The surface that the binder covers on this target is helical, and it offers several kinds of chemistry at once. One stretch is greasy, built from small aliphatic side chains; beside it stand two exposed aromatic residues, and acidic and amide groups lie around the edges. The target is an M4 family metallopeptidase from Actinomycetes, possibly only one domain of it, and the binder is a nanobody. Every structure and every outcome described here comes from computation, with binding judged by a model's confidence in the interface and nothing measured at the bench.

The target chain reads: MGNKLAYLITDGATFNGQTITGLGVHKTAELYWTTQTLLPSNATYASLKSALKQACTANVTNGVAGTTTADCTQVNNAITSVGI

The starting nanobody reads: QVQLQESGGGLVQAGGSLRLSCAASGSLFERYLVGWYRQAPGKQRELVAHSLIDGFGIYADSVKGRFTISRDNAKNTVYLQMNSLKPEDTAVYYCNAARRDSNGNREDYWGQGTQVTVSS

Modelled complex:
Amino acid sequence: MGNKLAYLITDGATFNGQTITGLGVHKTAELYWTTQTLLPSNATYASLKSALKQACTANVTNGVAGTTTADCTQVNNAITSVGI
Amino acid sequence: QVQLQESGGGLVQAGGSLRLSCAASGSLFERYLVGWYRQAPGKQRELVAHSLIDGFGIYADSVKGRFTISRDNAKNTVYLQMNSLKPEDTAVYYCNAARRDSNGNREDYWGQGTQVTVSS
Repeated sequence: MGNKLAYLITDGATFNGQTITGLGVHKTAELYWTTQTLLPSNATYASLKSALKQACTANVTNGVAGTTTADCTQVNNAITSVGI
Repeated sequence: QVQLQESGGGLVQAGGSLRLSCAASGSLFERYLVGWYRQAPGKQRELVAHSLIDGFGIYADSVKGRFTISRDNAKNTVYLQMNSLKPEDTAVYYCNAARRDSNGNREDYWGQGTQVTVSS
């Protein structure tokens, strides 16, 4: 489940009715980097989803890798496509 | 502190394969996320492969399907398997290990680089 999500965020695809434009390898690596700092020691898939959304917003605010709000829309779409 | 040493570069014909190694010294290497970057003469350094939280790899479009990142924590080493090499893969390849420090700042370390030259 986590591997499919990272693939969708990086490369994009149409999956479960969602068309995702990939962020590319650089923005995704930076996104997951920020996500790691937000995860608790006993992280669940639900906490990963929440952390990814928060991390994307933080990367926009902090100007990380040129991340845009449009990129975060794609992250949210990817999360929706894989469900819980 | 983490010190990184790349190896495995060299001259190879197009279509060939190389495996790069990034050996780490220092404590707590498993806490770092590792990526492979490359820089051709006169170009900006670009990320080609990155290991994520659980060791899953992500890749730039230009190398997808040909390069594979992997990690051996027992040896404190990260590998980049490069197959079906093309002349455009010619570059100095660097590994980078990164984490956040106690203040939340990015802390990262770079190796010295290893030259990969792909002849036609």

In the starting model, I58 of the binder's CDR2 sits at the center of the greasy stretch, against target residues T10, V25, T28 and A29. Around it, binder L47 meets V25, H50 meets A29, L52 lies on Y32, I53 on Q36, and F56 on N3 and A6. The CDR3 loop works around the target's W33, which A98 and R106 both contact, while R106 also forms a salt bridge with E30 and R100 reaches T37. CDR1 adds L33, against W33 and Q36. At the framework edge, binder K64 forms a salt bridge with D11, although binder D61 brings a like charge close to the same residue.

The first edit is L52->I, in CDR2, where the leucine lies against the target's Y32. It is predicted to be harmless, with no real gain, so the working design keeps L52. The isoleucine still rests on Y32, probably because the two side chains are equally greasy and nearly equal in size.

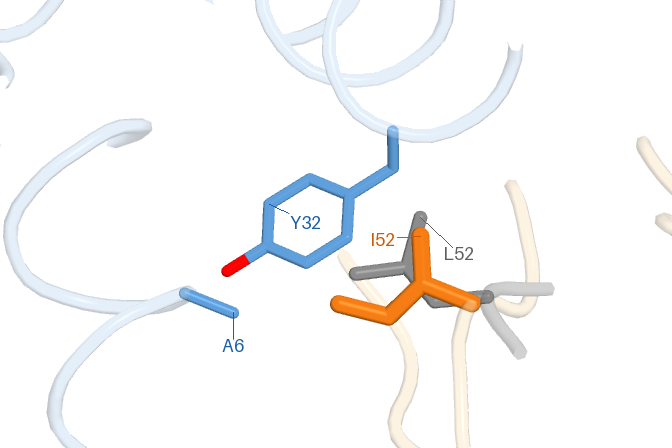
Close-up of L52->I, with the old side chain in gray, the new one in orange and target residues A6 and Y32 in blue. Only one of the repeated predictions is pictured each time, with dashes for its possible hydrogen bonds; the text follows the consensus of the predictions, so the two can differ.

At the far end of CDR2, the next design carries F56->Q, replacing a phenylalanine that touches target N3 and A6. By the model, it is about as likely to bind as before, and F56 stays. The glutamine gives up A6 but keeps N3 and adds a hydrogen bond to the backbone of G2; this polar contact may make up for the lost aromatic surface.

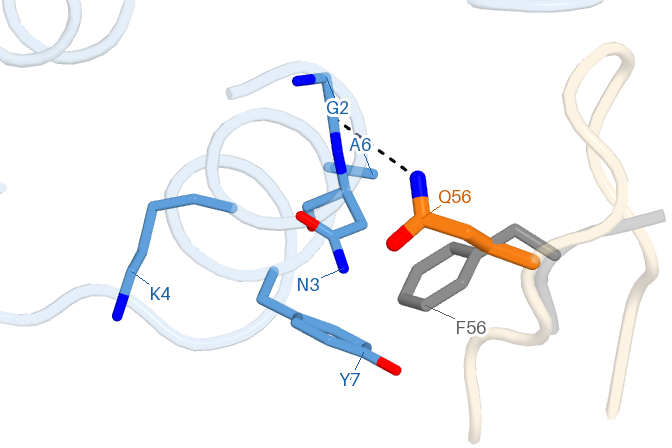
Close-up of F56->Q near target residues G2, N3, A6 and Y7.

F56->L tests a smaller, still greasy side chain against the same N3 and A6. The model again sees a harmless change, and the working design is unaltered. Leucine keeps N3 and loses A6, which suggests that this edge of the interface does not depend on an aromatic ring.

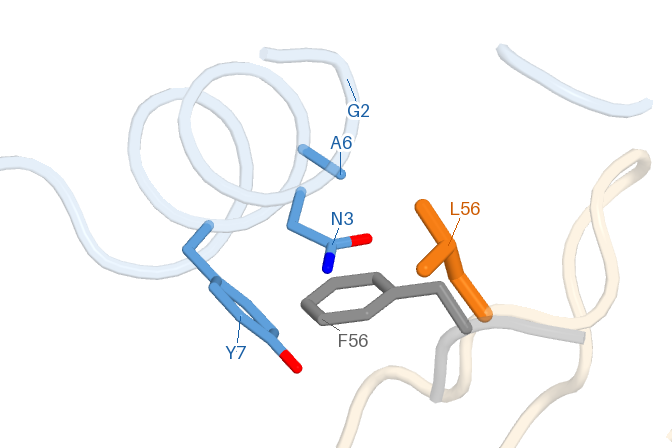
Close-up of F56->L near target residues N3, A6 and Y7.

Two edits come together in R31->K/I58->V. R31, in CDR1, makes only slight contact with target Q36, whereas I58 fills the greasy center among T10, V25, T28 and A29. The pair is predicted to be harmful, and neither edit is kept. The model does not place the variant reliably, so there are no new contacts to read. Valine is smaller than isoleucine and may underfill the center, but the pair leaves the two effects unseparated.

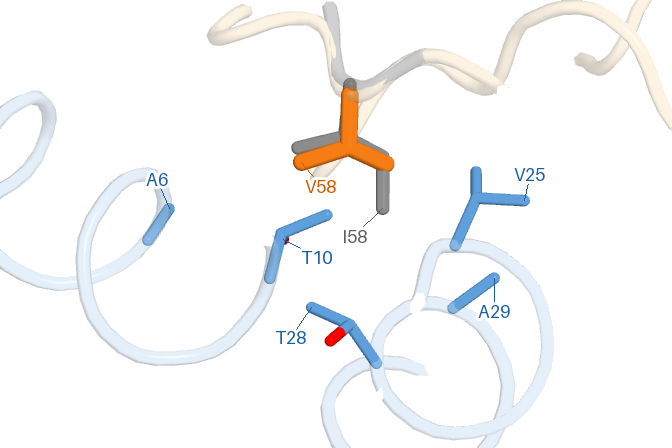
Close-up of I58->V among target residues T10, V25, T28 and A29.

In CDR3, A98->L enlarges a small side chain that rests on the target's W33. This design is less likely to bind, by the model, and A98 remains. No trustworthy position for the leucine emerges; the likely reason is that its extra bulk does not fit so close to the tryptophan.

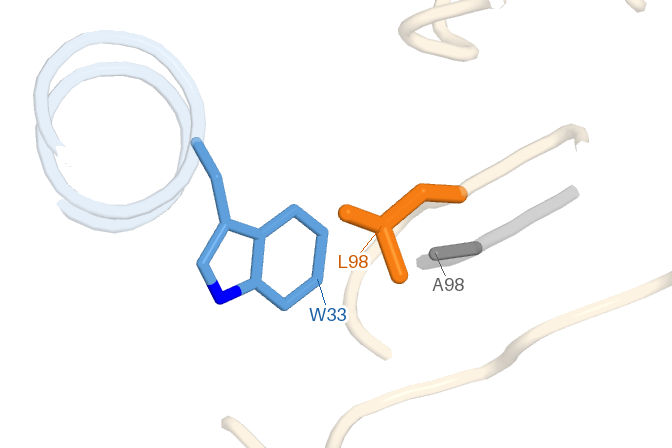
Close-up of A98->L beside target residue W33.

Position 58 is edited alone in I58->F, which puts an aromatic ring where isoleucine meets T10, V25, T28 and A29. The edit is predicted to be harmful and is dropped. The variant has no dependable model, but phenylalanine is larger than isoleucine, and the space at the center may be too small for it.

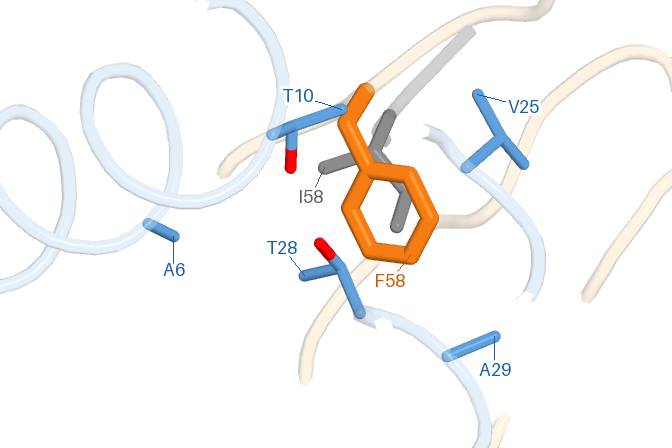
Close-up of I58->F among target residues T10, V25, T28 and A29.

I58->M keeps the side chain at that spot greasy but makes it long and unbranched. It too is less likely to bind, by the model, so I58 stays. Again the prediction offers no firm placement. Methionine has a different shape and more flexibility, which may suit the site less well than the compact, branched isoleucine.

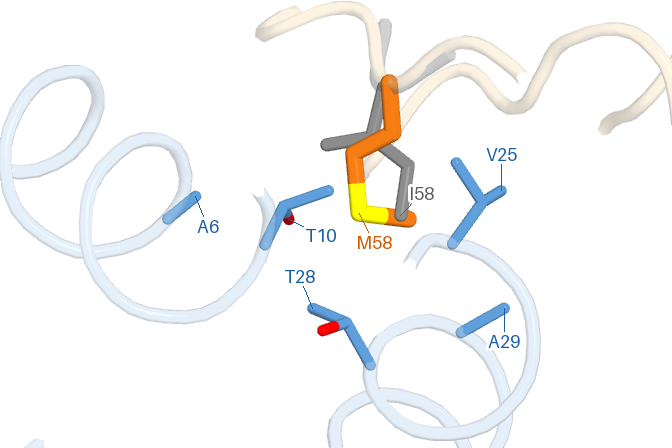
Close-up of I58->M among target residues T10, V25, T28 and A29.

R99->N shortens a CDR3 side chain and removes its positive charge; the arginine makes only marginal contact with target W33. The edit is predicted to be helpful, and N99 enters the working design. The asparagine itself lies only lightly against W33 and Q36, and F56 loses its contact with A6, so the contacts do not explain the gain. One possibility is that a long, charged side chain is a poor neighbor for this part of the surface.

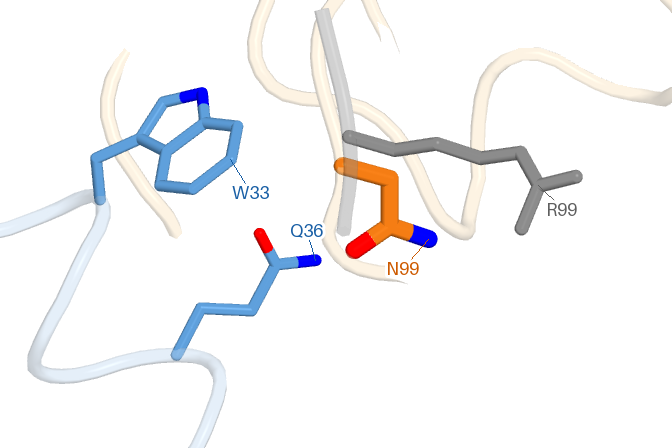
Close-up of R99->N near target residues W33 and Q36.

The next design joins CDR1 and CDR3 in L33->V/R100->K. L33 touches target W33 and Q36, and R100 touches W33 and T37. The pair is predicted to be strongly helpful, and both V33 and K100 are carried forward. Each new side chain keeps W33 and lets go of its second partner, while F56 regains A6 and adds Y7, and I53 loses Q36. Two slightly smaller side chains may let the binder settle better around W33, though nothing here says which edit matters more.

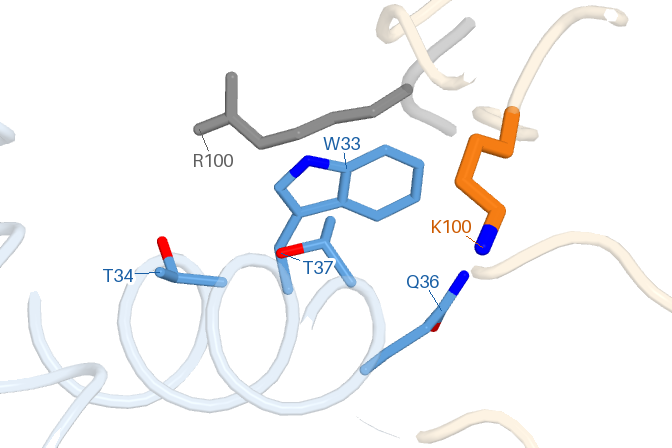
Close-up of R100->K near target residues W33 and T37.

L52->R replaces the leucine on target Y32 with a long, positively charged side chain. The model predicts a strongly harmful edit, and L52 is retained. The arginine cannot be placed with confidence; a charge in a largely greasy stretch is the probable problem.

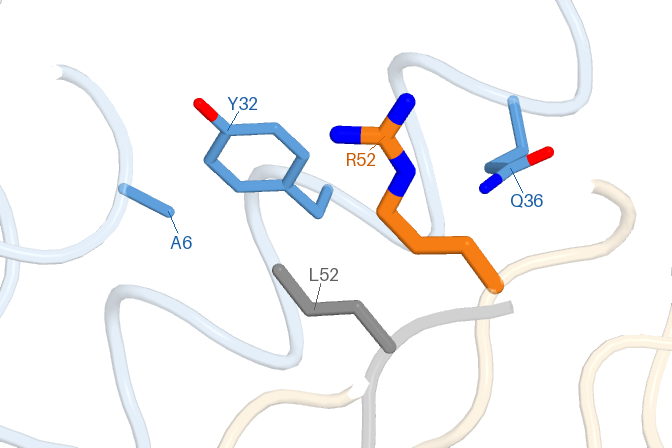
Close-up of L52->R near target residues A6, Y32 and Q36.

L52->I is now tried in the changed background, where the leucine still lies on Y32. This time it is predicted to be harmful, and leucine stays. The isoleucine touches both A6 and Y32, one residue more than leucine does, so the contacts do not account for the result. The improved interface may simply be less forgiving of a change in side-chain shape.

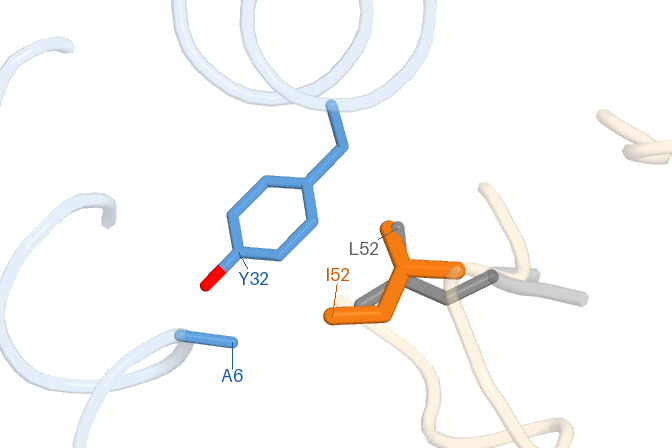
Close-up of L52->I in the updated working design, near target residues A6 and Y32.

Y59->F/K100->L makes two positions greasier. Y59 grazes target T10, D11 and V25, and K100 lies on W33. Together the edits are predicted to be strongly harmful, and neither is adopted. With no reliable pose, the cause stays open: the phenylalanine lacks tyrosine's hydroxyl, the leucine lacks lysine's charge, and either loss could contribute.

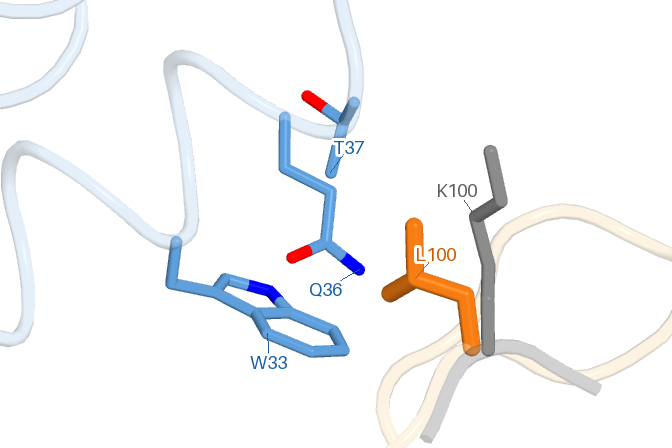
Close-up of K100->L, laid onto the earlier design's pose, near target residues W33, Q36 and T37.

I58->T returns to the greasy center, where isoleucine now meets T10, V25 and T28. The design is far less likely to bind, by the model, and I58 is kept. No firm pose results. Threonine is branched like isoleucine but smaller and more polar, so it probably gives up greasy contact that the site needs.

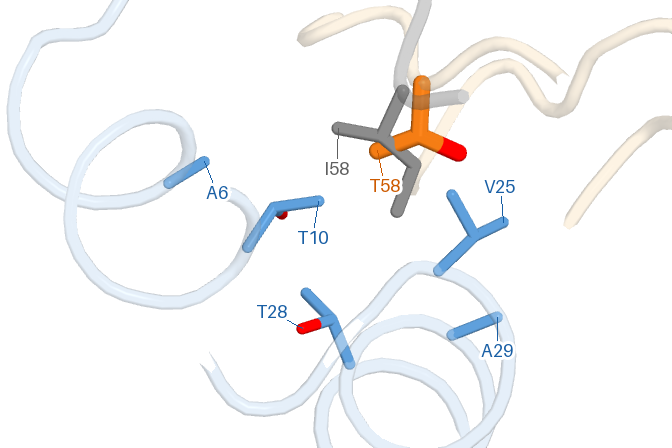
Close-up of I58->T among target residues T10, V25 and T28.

N99->D swaps an amide for an acid of nearly the same size, at a position that only skims target W33. It is predicted to be harmless, without improving on N99, which stays. The light contact with W33 persists, and the added negative charge seems to matter little here.

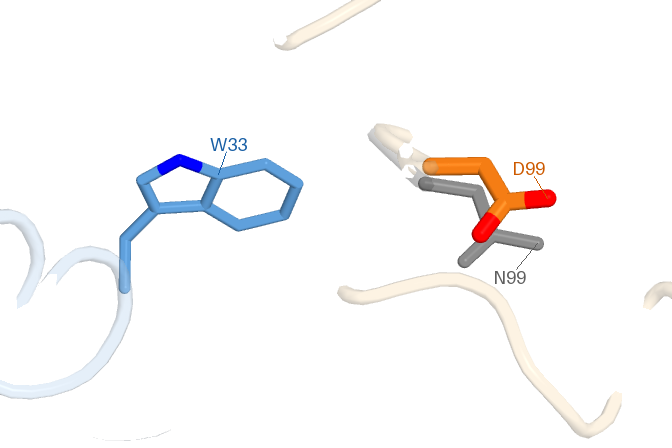
Close-up of N99->D beside target residue W33.

D54->N makes the opposite exchange in CDR2, where the aspartate is only loosely in touch with target N3. The edit is predicted to be helpful, and N54 joins the working design. The asparagine forms a hydrogen bond to N3, a natural pairing of two amides that may explain the gain.

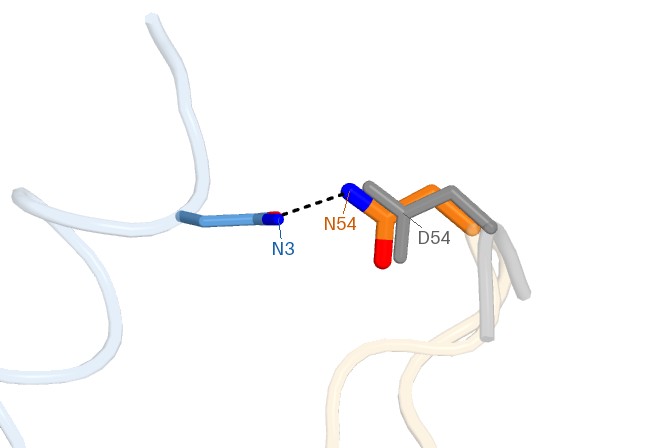
Close-up of D54->N beside target residue N3.

N54->D/R106->Y undoes that exchange and also replaces R106, which forms the salt bridge with target E30 and lies on W33. The pair is predicted to be strongly harmful, and both edits are rejected. The variant has no confident placement. Tyrosine cannot supply the positive charge opposite E30, which is a likely part of the loss, but the return to aspartate probably adds to it.

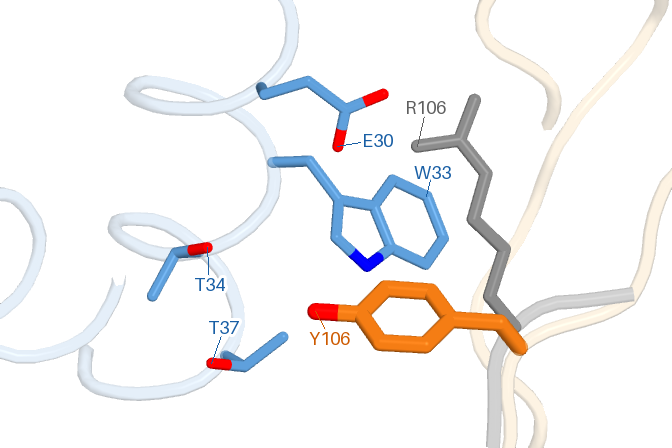
Close-up of R106->Y, laid onto the earlier design's pose, near target residues E30 and W33.

Y59->M changes position 59 alone, replacing the tyrosine that lightly touches T10, D11 and V25. The model judges it strongly harmful, and Y59 stays. The methionine touches the same three residues, and I53 and I58 even gain contacts with Q36 and A29, but the hydrogen bond from N54 to N3 disappears. That loss may be part of the reason; otherwise the contacts leave so large a drop unexplained.

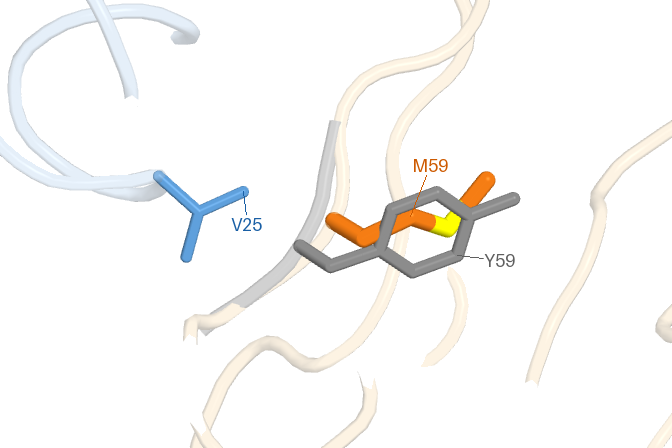
Close-up of Y59->M near target residue V25.

H50->M/A98->K pairs a CDR2 edit with a CDR3 one: H50 rests on target A29, and A98 lies lightly against W33. Together they are predicted to be harmful, and the working design is unchanged. M50 keeps A29 and K98 gains fuller contact with W33, but the whole pose shifts. R31 now reaches S41 and I53 reaches Y32, while V33 loses W33, N54 loses its hydrogen bond to N3, and K64 no longer lies against D11. The much larger side chain at 98 may force the shift, though H50->M could share the blame.

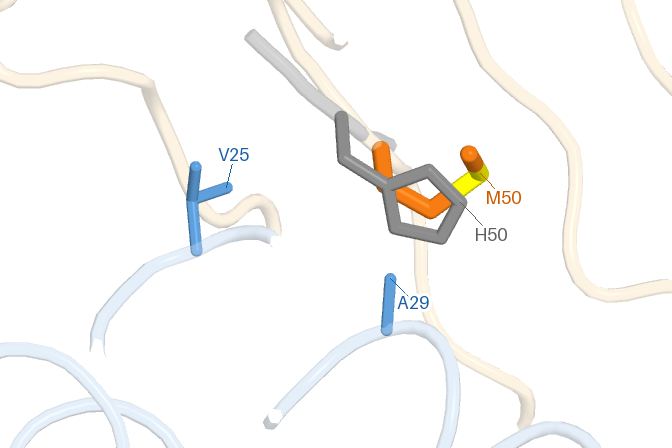
Close-up of H50->M near target residues V25 and A29.

K100->N shortens the CDR3 lysine that lies on target W33 and removes its charge. The edit is predicted to be harmless but no better, so K100 remains. The asparagine still contacts W33, which suggests that the positive charge is not essential here.

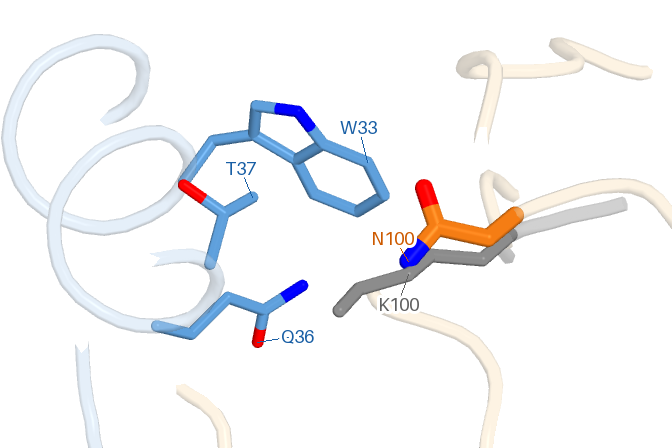
Close-up of K100->N near target residues W33, Q36 and T37.

The best design overall is therefore the starting nanobody with L33->V, D54->N, R99->N and R100->K. The model rates it far more likely to bind than the start, with moderate confidence in the interface.

The final nanobody reads: QVQLQESGGGLVQAGGSLRLSCAASGSLFERYVVGWYRQAPGKQRELVAHSLINGFGIYADSVKGRFTISRDNAKNTVYLQMNSLKPEDTAVYYCNAANKDSNGNREDYWGQGTQVTVSS

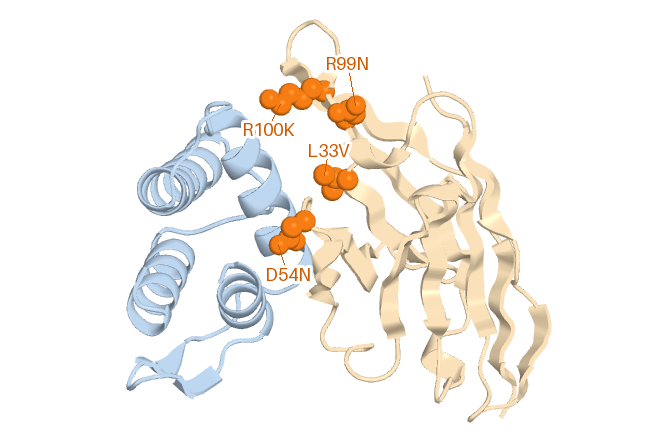
The whole final complex, with the target in pale blue, the binder in pale orange and the side chains that differ from the start as orange spheres.

What the predictions favor for this target is a greasy center with polar contacts placed around it. Binder position 58, facing T10, V25 and T28, calls for isoleucine: phenylalanine and methionine are each predicted to be worse and threonine much worse, while valine fared badly only alongside another edit. Position 52, on Y32, favors leucine; isoleucine passes in the starting design but not in the improved one, and arginine is strongly disfavored. Tyrosine is the safest choice at 59, although its contacts do not show why. At 56, phenylalanine, glutamine and leucine are predicted to do equally well, at least in the starting design.

Around these, the predictions favor asparagine at 54, paired with target N3, and arginine at 106, opposite E30, though the evidence for 106 comes from a double edit. K64 offers a similar charge pairing with D11 but was never varied. Near W33, alanine suits position 98 and leucine there is disfavored, while 99 does better with asparagine or aspartate than with arginine. Lysine and asparagine look equivalent at 100, and valine at 33 is supported only together with lysine at 100. The main things to avoid are charge or added polarity in the greasy center, extra bulk at 98, and the loss of positive charge facing E30.